Side-chain swaps in an antibody Fv against Vibrio acylphosphatase

The target was an acylphosphatase from Vibrio: MNSIRSKFVVFGKVQGVGFRYHTRSFAVKLRIRGYAKNLIDGSVEVLTIASKENTSQIRDWLNIGPERAVVESVVLLEEKELIEESSVEGLELFTIL

The starting binder was an antibody Fv: VH: QVQLQQSGPELVKPGVSVKISCKASGYTFTRYDIYWVKQRPGQGLEWIGWIILFLGDTKYNEKFKGKATLTADTSSSTASMQLSSLTSEDSAVYFCARDDFEDNDYWGQGTSVTVSS VL: DIVLTQSPASLAVSLGQRATISCRASESVTFLDYKYLNWYQQKPGQPPKLLIYRASNLASGIPARFSGSGSRTDFTLTINPVEADDVATYYCQQTYKSLFTFGSGTKLEIK

Structure prediction before any mutation:
């Protein structure tokens, strides 16, 4: 099946509280590629490249966050279906920026 | 505060199975994953696998597939590991730990399993 | 699997001196600025205790005489000065891949 590239922005108390690492921990276990990046306005941008099912699962995960976080909203900014079979590189599948 | 309380020591005969429990408290159980570590006497640490509590999914070190089975009961906040077909090589202390990269350090106290003939 | 090789396997150090423990990974555990390498201390009969996370960050409650450095495949734990309470075995751990692995361990003794 095709992968879906999704970009989310997570609002709330989500920087300096372990949110990006909590997100990466989940993503790596499911082999979701992408990144979690702190934005200047205090939100976190999350890009995912994953199956439809794993995209839904990580989206649900983003609404929870670690105990120190307070997630107020998760907004989907863009979504694009990809036809891609390029092999996974030797680099990090999901990274923190 | 976060605690992981493991079940008591086990003295068992070869060929049987044993189940070790790890009861979590002080946090929302499904927000973090639990992983398990084996340590034979005087030896190093071996990662066994984890259970993704949010999904109920497991991932195992290939060395422990067929030996260890990881489960969880979210209603009691308890993760468990069953070790099957025990041999003397399974005699060890087993730890549960919460999967967290930050400056958190949450391990169970360890459960000693002794397999004697 | 990422293999972590520690050296030396054991180390005897005089009180007040510097102890240096090396951890080498079979492949990089670093991406960009993030180093997925932790250090643990373990005393007999106890669970491991986190000392250093992400290669160089001191865990809560750990004295500043512990420090970590390194990147990619080569990492170092330094204890300076060594005190009697530091008698323990030290392990590195990588969390870069979902299959976590630990180093072989380094036993520190006071001579």
């Amino acid at each position: 099946m095709n992968s879906i590239r999704s970009k989310f922005v997570v609002f709330g108390k989500v920087q300096g509280v372990g949110f990006r690492y909590h997100t990466r921990s989940f993503a790596v276990k499911l082999r979701i590629r992408g990144y979690a990046k702190n934005l200047i306005d205090g939100s976190v941008e999350v890009l995912t490249i994953a199956s439809k099912e794993n995209t839904s699962q990580i989206r649900d995960w983003l609404n929870i966050g670690p105990e120190r976080a307070v997630v107020e909203s998760v907004v989907l900014l863009e979504e694009k279906e990809l036809i891609e079979e390029s092999s996974v590189e030797g680099l990090e599948l999901f990274t923190i920026l | 505060q976060v605690q992981l309380q493991q079940s008591g020591p086990e003295l068992v005969k070869p060929g049987v199975s044993v189940k070790i429990s790890c009861k979590a408290s002080g946090y929302t159980f499904t927000r973090y994953d639990i992983y398990w570590v084996k340590q034979r006497p005087g030896q190093g640490l071996e990662w066994i696998g984890w259970i993704i509590l949010f999904l109920g999914d497991t991932k195992y070190n290939e060395k422990f597939k067929g030996k260890a089975t990881l489960t969880a009961d979210t209603s009691s906040s308890t993760a468990s590991m069953q070790l099957s077909s025990l041999t003397s090589e399974d005699s060890a202390v087993y730890f549960c730990a919460r999967d967290d990269f930050e400056d958190n350090d949450y391990w169970g106290q360890g459960t000693s399993v002794t397999v004697s003939s | 699997d990422i293999v972590l090789t520690q050296s030396p396997a054991s180390l005897a150090v005089s009180l007040g001196q510097r102890a240096t423990i090396s951890c080498r990974a079979s492949e990089s555990v670093t991406f960009l600025d993030y180093k997925y390498l932790n250090w643990y201390q373990q005393k007999p009969g106890q669970p491991p205790k986190l000392l250093i996370y992400r290669a160089s960050n001191l865990a809560s409650g750990i004295p500043a005489r512990f420090s970590g450095s390194g990147s990619r495949t080569d990492f170092t734990l330094t204890i300076n000065p060594v005190e009697a309470d530091d008698v323990a075995t030290y392990y590195c751990q990588q969390t870069y891949k979902s299959l976590f692995t630990f180093g072989s361990g380094t036993k520190l003794e006071i001579k």

The site centred on a helical stretch from Y21 to L30, flanked by a second helix (Q57 to I64), the loop from G65 to R68 and the C-terminal segment from E92 to L97. Binder residues are prefixed H: (heavy chain) or L: (light chain), and unprefixed residues belong to the target. Numbering is sequential along each chain.

All structures and binding effects were computed by a model, not measured. Each candidate was made from the best design so far, called the template, and compared with it.

1. In a word, the prediction for H:E102Q was worse. The CDR-H3 glutamate had rested against G18, while glutamine found no stable partner. Hydrogen bonds from the H:R31 backbone to H22 and from L:Y34 to R20 also disappeared. The negative charge may have suited this arginine-rich surface. The starting design remained the template.

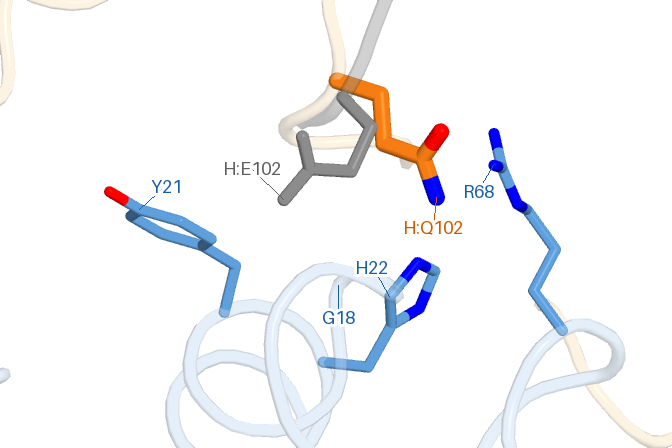
H:E102Q is shown with G18, Y21, H22 and R68, with the old side chain gray, the new one orange and target residues blue. Each close-up shows one of several predicted models, with close polar atoms joined by dashes; the text counts only contacts that most of the models share.

2. With H:R31K, H:Y32L and L:Y36H together, predicted binding weakened sharply. H:R31 had bonded to H22 through its backbone and lain against I64 and E67, H:Y32 had touched E67, and L:Y36 had hydrogen-bonded to R24. The model could not place the candidate reliably, and no single swap could be blamed. All three were dropped.

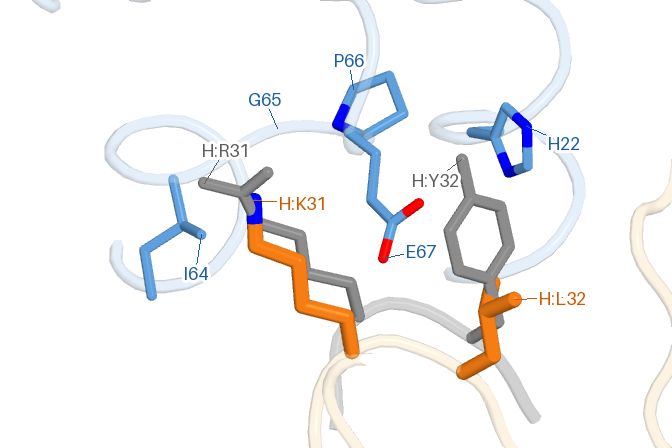
H:R31K and H:Y32L are shown with H22 and I64 to E67.

3. L:Y96D pushed predicted binding downward. This CDR-L3 position traded a backbone hydrogen bond to R24 for a salt bridge with the target's R31, and the binder shifted. H:E102 gained a salt bridge to R24, but heavy-chain contacts with H22, E67 and K29 were lost. The new charge pairs apparently did not repay the displacement, and the template stayed.

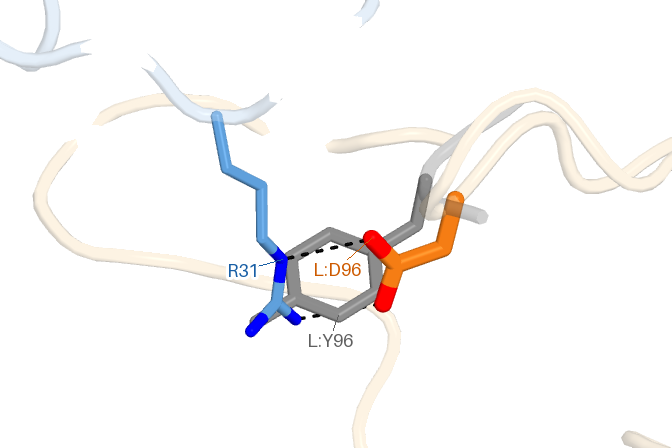
L:Y96D is shown with the target's R31, the old binder laid onto the new pose.

4. On taking L:R54Y, the binder was expected to preserve its engagement. Tyrosine in CDR-L2 still lay against Y21 but lacked arginine's hydrogen bond to it. L:Y36 gained a bond to T95, while H:D99 lost its links to S25 and K29. The contacts did not explain the even result, and the swap was not kept.

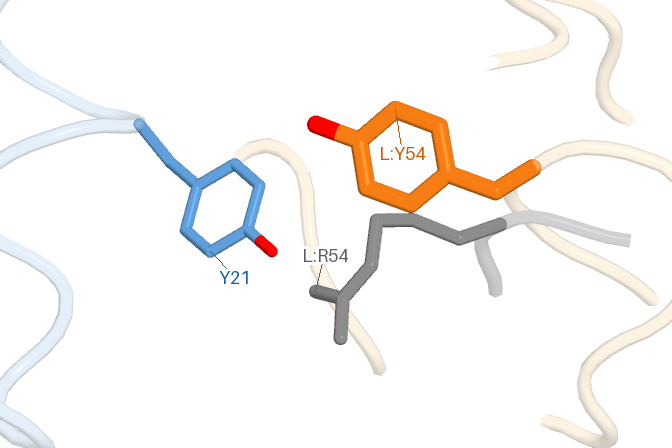
L:R54Y is shown with Y21.

5. For H:D33Y, L:Y36G and L:S98R, the model expected binding to fall steeply. The original residues had supplied a salt bridge to K29, a hydrogen bond to R24 and a contact with V28, respectively. No dependable complex emerged. Removing an acid and adding an arginine beside a basic helix may have hurt, but the effects were inseparable, and the template stood.

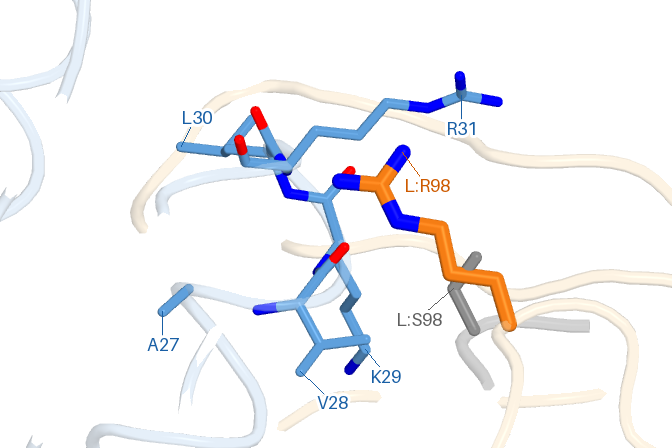
L:S98R is shown with A27 to R31 of the target, the candidate laid onto the earlier pose.

6. The predicted verdict on L:F31Q was much better. Phenylalanine in CDR-L1 had only leaned on T95. Glutamine kept that contact and hydrogen-bonded to both T95 and the L93 backbone, suggesting that this segment offered polar partners that a ring could not use. Elsewhere, H:E102 gained a salt bridge to R68, L:L32 reached T95 and L:S98 reached K29. This candidate became the template.

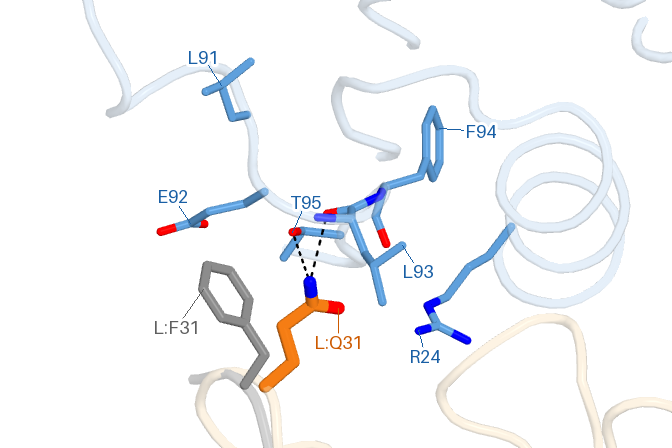
L:F31Q is shown with R24 and L91 to T95.

7. With H:D33S, modelled binding weakened greatly. The CDR-H1 aspartate had formed a salt bridge with K29, which the short, neutral serine only grazed. Contacts with F26 and Y21 were lost elsewhere. This lone swap pointed to the charge pair as an anchor, consistent with candidate 5. Aspartate was retained.

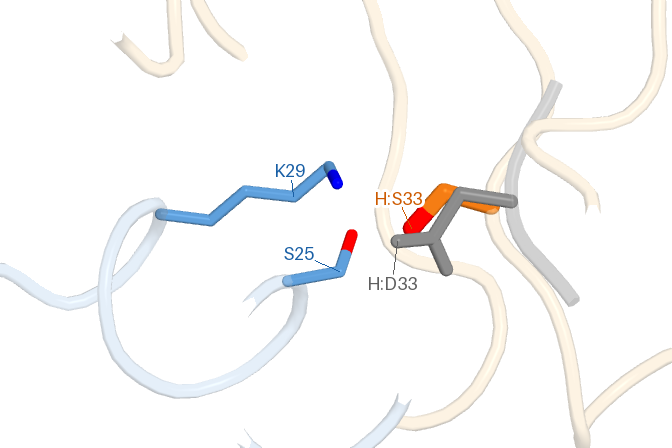
H:D33S is shown with S25 and K29.

8. H:R31N drove predicted binding far downward. In the current template, this CDR-H1 arginine formed a salt bridge with E67, bonded to the P66 backbone and lay against I64, while its own backbone bonded to H22. With asparagine, the model found no convincing placement. Arginine's reach and charge probably both mattered, and it stayed.

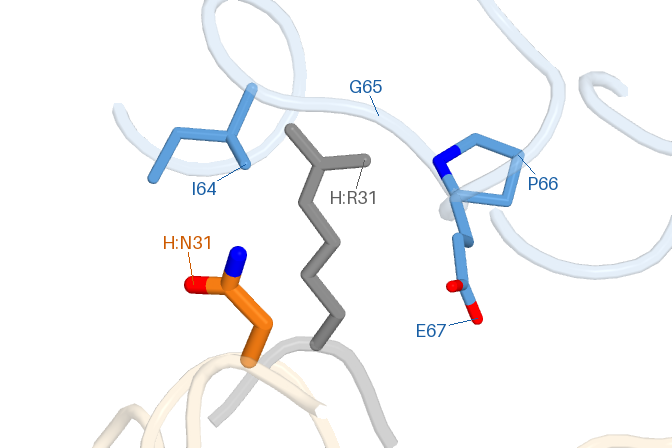
H:R31N is shown with I64, G65, P66 and E67.

9. Given L:Y96F, the binder was predicted to engage the target about as before. Phenylalanine kept both the backbone hydrogen bond to R24 and the contact with L93, so the tyrosine hydroxyl seemed dispensable. The template was unchanged.

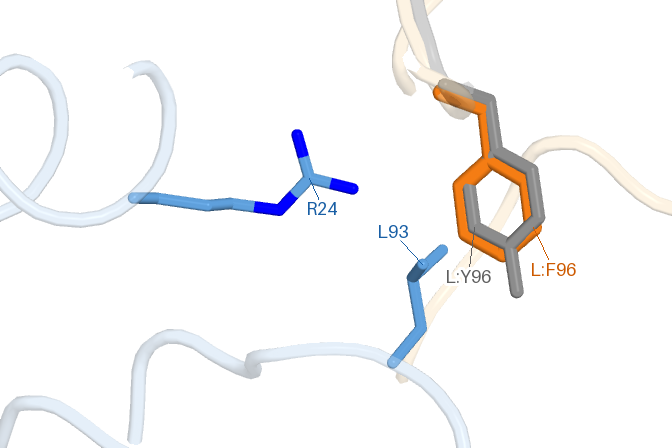
L:Y96F is shown with R24 and L93.

10. For H:D33Y, H:F101Y and L:Q31D, computed binding fell heavily. The swaps altered a salt-bridge partner of K29, a ring against Y21 and H22, and the amide bonded to L93 and T95. No trustworthy pose remained. Given candidate 7, losing H:D33 might have been enough, so little could be learned about the other two. None was kept.

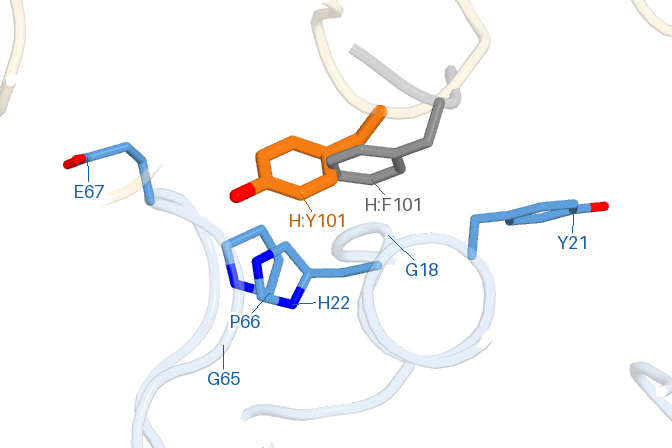
H:F101Y is shown with G18, Y21, H22 and G65 to E67, the candidate laid onto the earlier pose.

11. In a word, H:F101N was predicted to be neutral. The CDR-H3 ring had covered Y21 and H22. Asparagine still touched Y21 and added a hydrogen bond to S25, though H:R31 lost its salt bridge with E67. An aromatic side chain appeared unnecessary here, but the template stayed as it was.

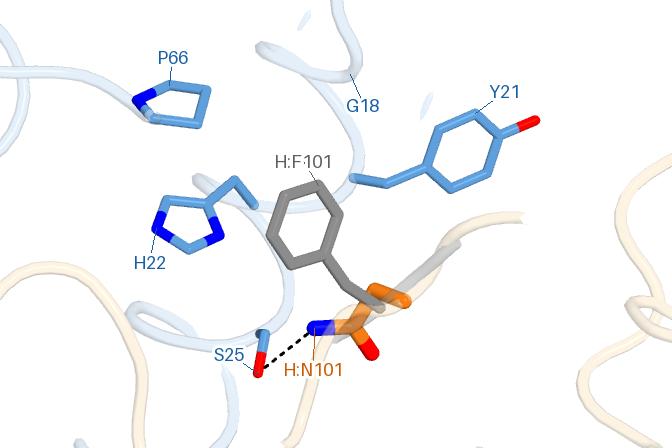
H:F101N is shown with G18, Y21, H22, S25 and P66.

12. With L:Y34N, predicted binding improved. Tyrosine in CDR-L1 had rested against Y21 and I96. Asparagine stayed against Y21 and hydrogen-bonded to both that residue and the I96 backbone, while L:R54 gave up its own bond to Y21. The compact amide seemed well sized to bridge helix and strand, and it was carried into the new template.

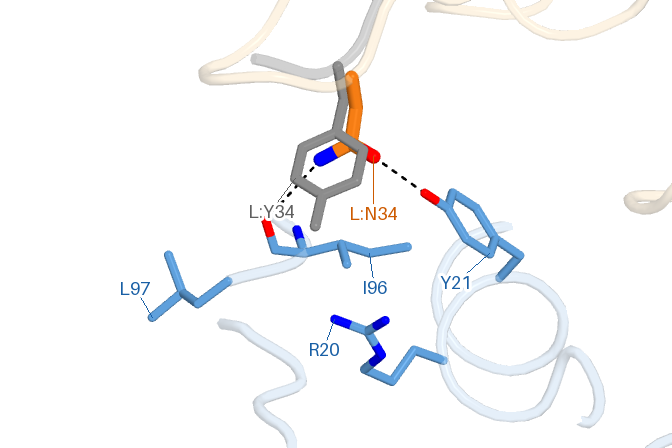
L:Y34N is shown with R20, Y21, I96 and L97.

13. L:Q31Y sent predicted binding sharply downward. Tyrosine touched T95, as the original phenylalanine had, but made neither of glutamine's hydrogen bonds. L:L32 also lost T95, and L:N34 lost Y21. Even a ring bearing a hydroxyl evidently could not stand in for the flexible amide, so glutamine remained.

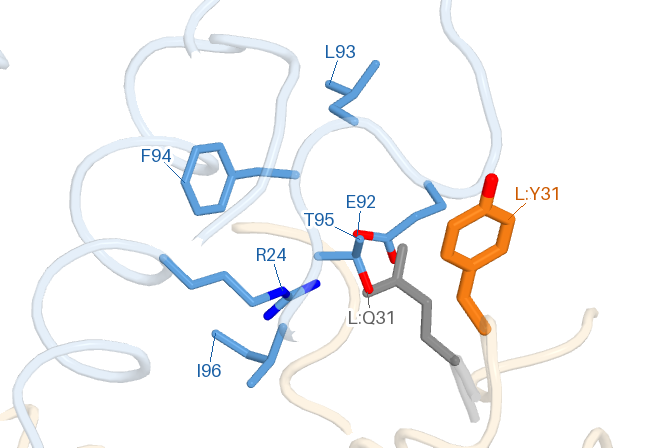
L:Q31Y is shown with R24 and E92 to I96.

14. When the current template took on L:Y96D, its engagement was predicted to be impaired. Aspartate kept the backbone bond to R24 and added a salt bridge to it, but lost the ring's contact with L93. L:Q31 also lost its bond to the L93 backbone. Taken with candidates 3 and 9, this suggested that a ring was worth more here than a charge pair. Tyrosine stayed.

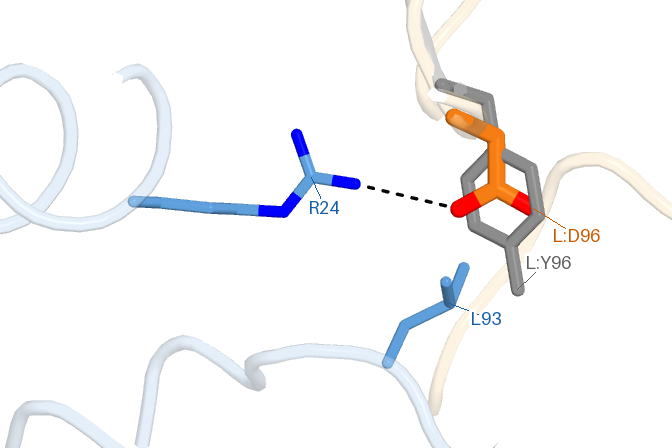
L:Y96D is shown with R24 and L93.

15. For L:L32I, the model expected binding to hold. Both isomers sat against T95 from CDR-L1. L:Q31 gained a hydrogen bond to R24, while H:D99 lost its bond to S25 and H:F101 left Y21. Side-chain branching seemed to matter little, and leucine was left in place.

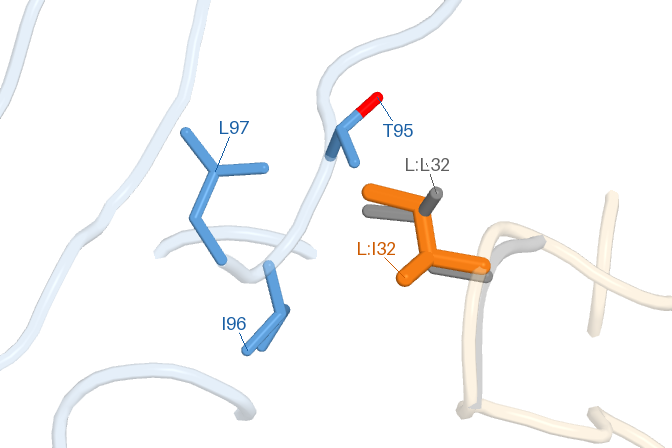
L:L32I is shown with T95, I96 and L97.

16. The predicted verdict on H:W50I, H:F101T and L:L32D together was better. Isoleucine in CDR-H2 kept tryptophan's contact with K29, and threonine kept Y21 but not H22. Aspartate added a hydrogen bond to T95 and a contact with L97, despite lying near the like-charged E92. H:Y32 reached H22 and H:K59 bonded to the K29 backbone, while L:Q31 lost its bond to T95. No one swap could be credited, and all three were carried forward.

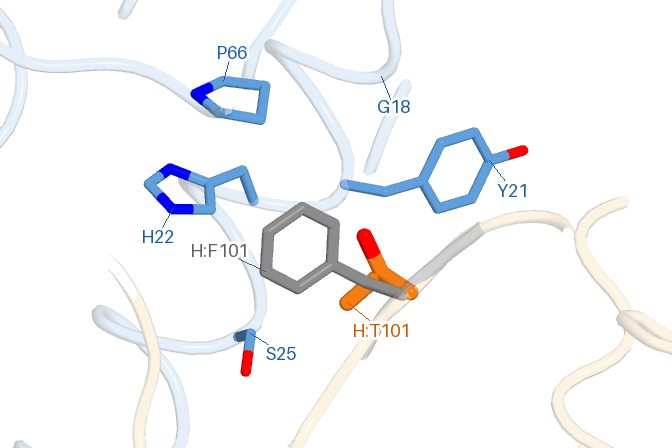
H:F101T is shown with G18, Y21, H22, S25 and P66.

Candidate 16 was the best design overall, combining L:F31Q, L:Y34N, H:W50I, H:F101T and L:L32D. Its interface was modelled with confidence, and its predicted binding was far better than that of the starting Fv.

Its sequence was: VH: QVQLQQSGPELVKPGVSVKISCKASGYTFTRYDIYWVKQRPGQGLEWIGIIILFLGDTKYNEKFKGKATLTADTSSSTASMQLSSLTSEDSAVYFCARDDTEDNDYWGQGTSVTVSS VL: DIVLTQSPASLAVSLGQRATISCRASESVTQDDNKYLNWYQQKPGQPPKLLIYRASNLASGIPARFSGSGSRTDFTLTINPVEADDVATYYCQQTYKSLFTFGSGTKLEIK

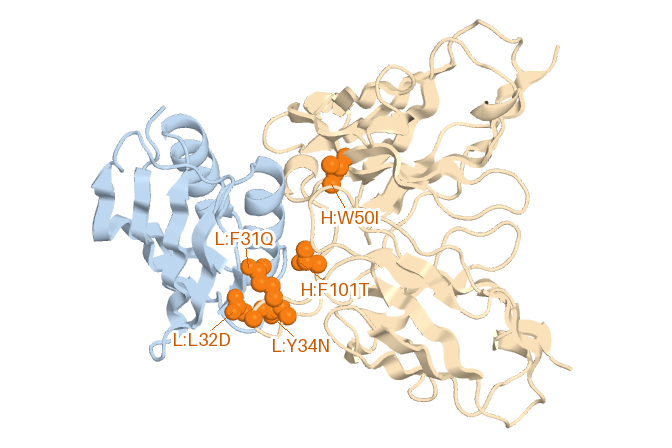
The whole final complex is shown with the target pale blue, the binder pale orange and the side chains that differ from the start as orange spheres.

For this target, the predictions favored acids facing the basic residues, above all H:D33 at K29, with H:D99 alongside it and H:E102 near R68. They favored arginine at H:31 against the G65 to E67 loop. Along the C-terminal segment they favored amides that bonded to exposed backbone: glutamine at L:31 for L93 and asparagine at L:34 for I96. A ring suited L:96 beside L93, whereas H:101 tolerated small polar residues. The hydrophobic H:I52, H:F54 and H:L55 covered the patch around F26, L30 and W61, although they were never varied.

The predictions argued against removing the charge at H:31, H:33 or H:102, against aromatic rings at L:31, and against aspartate at L:96, even when it formed a new salt bridge.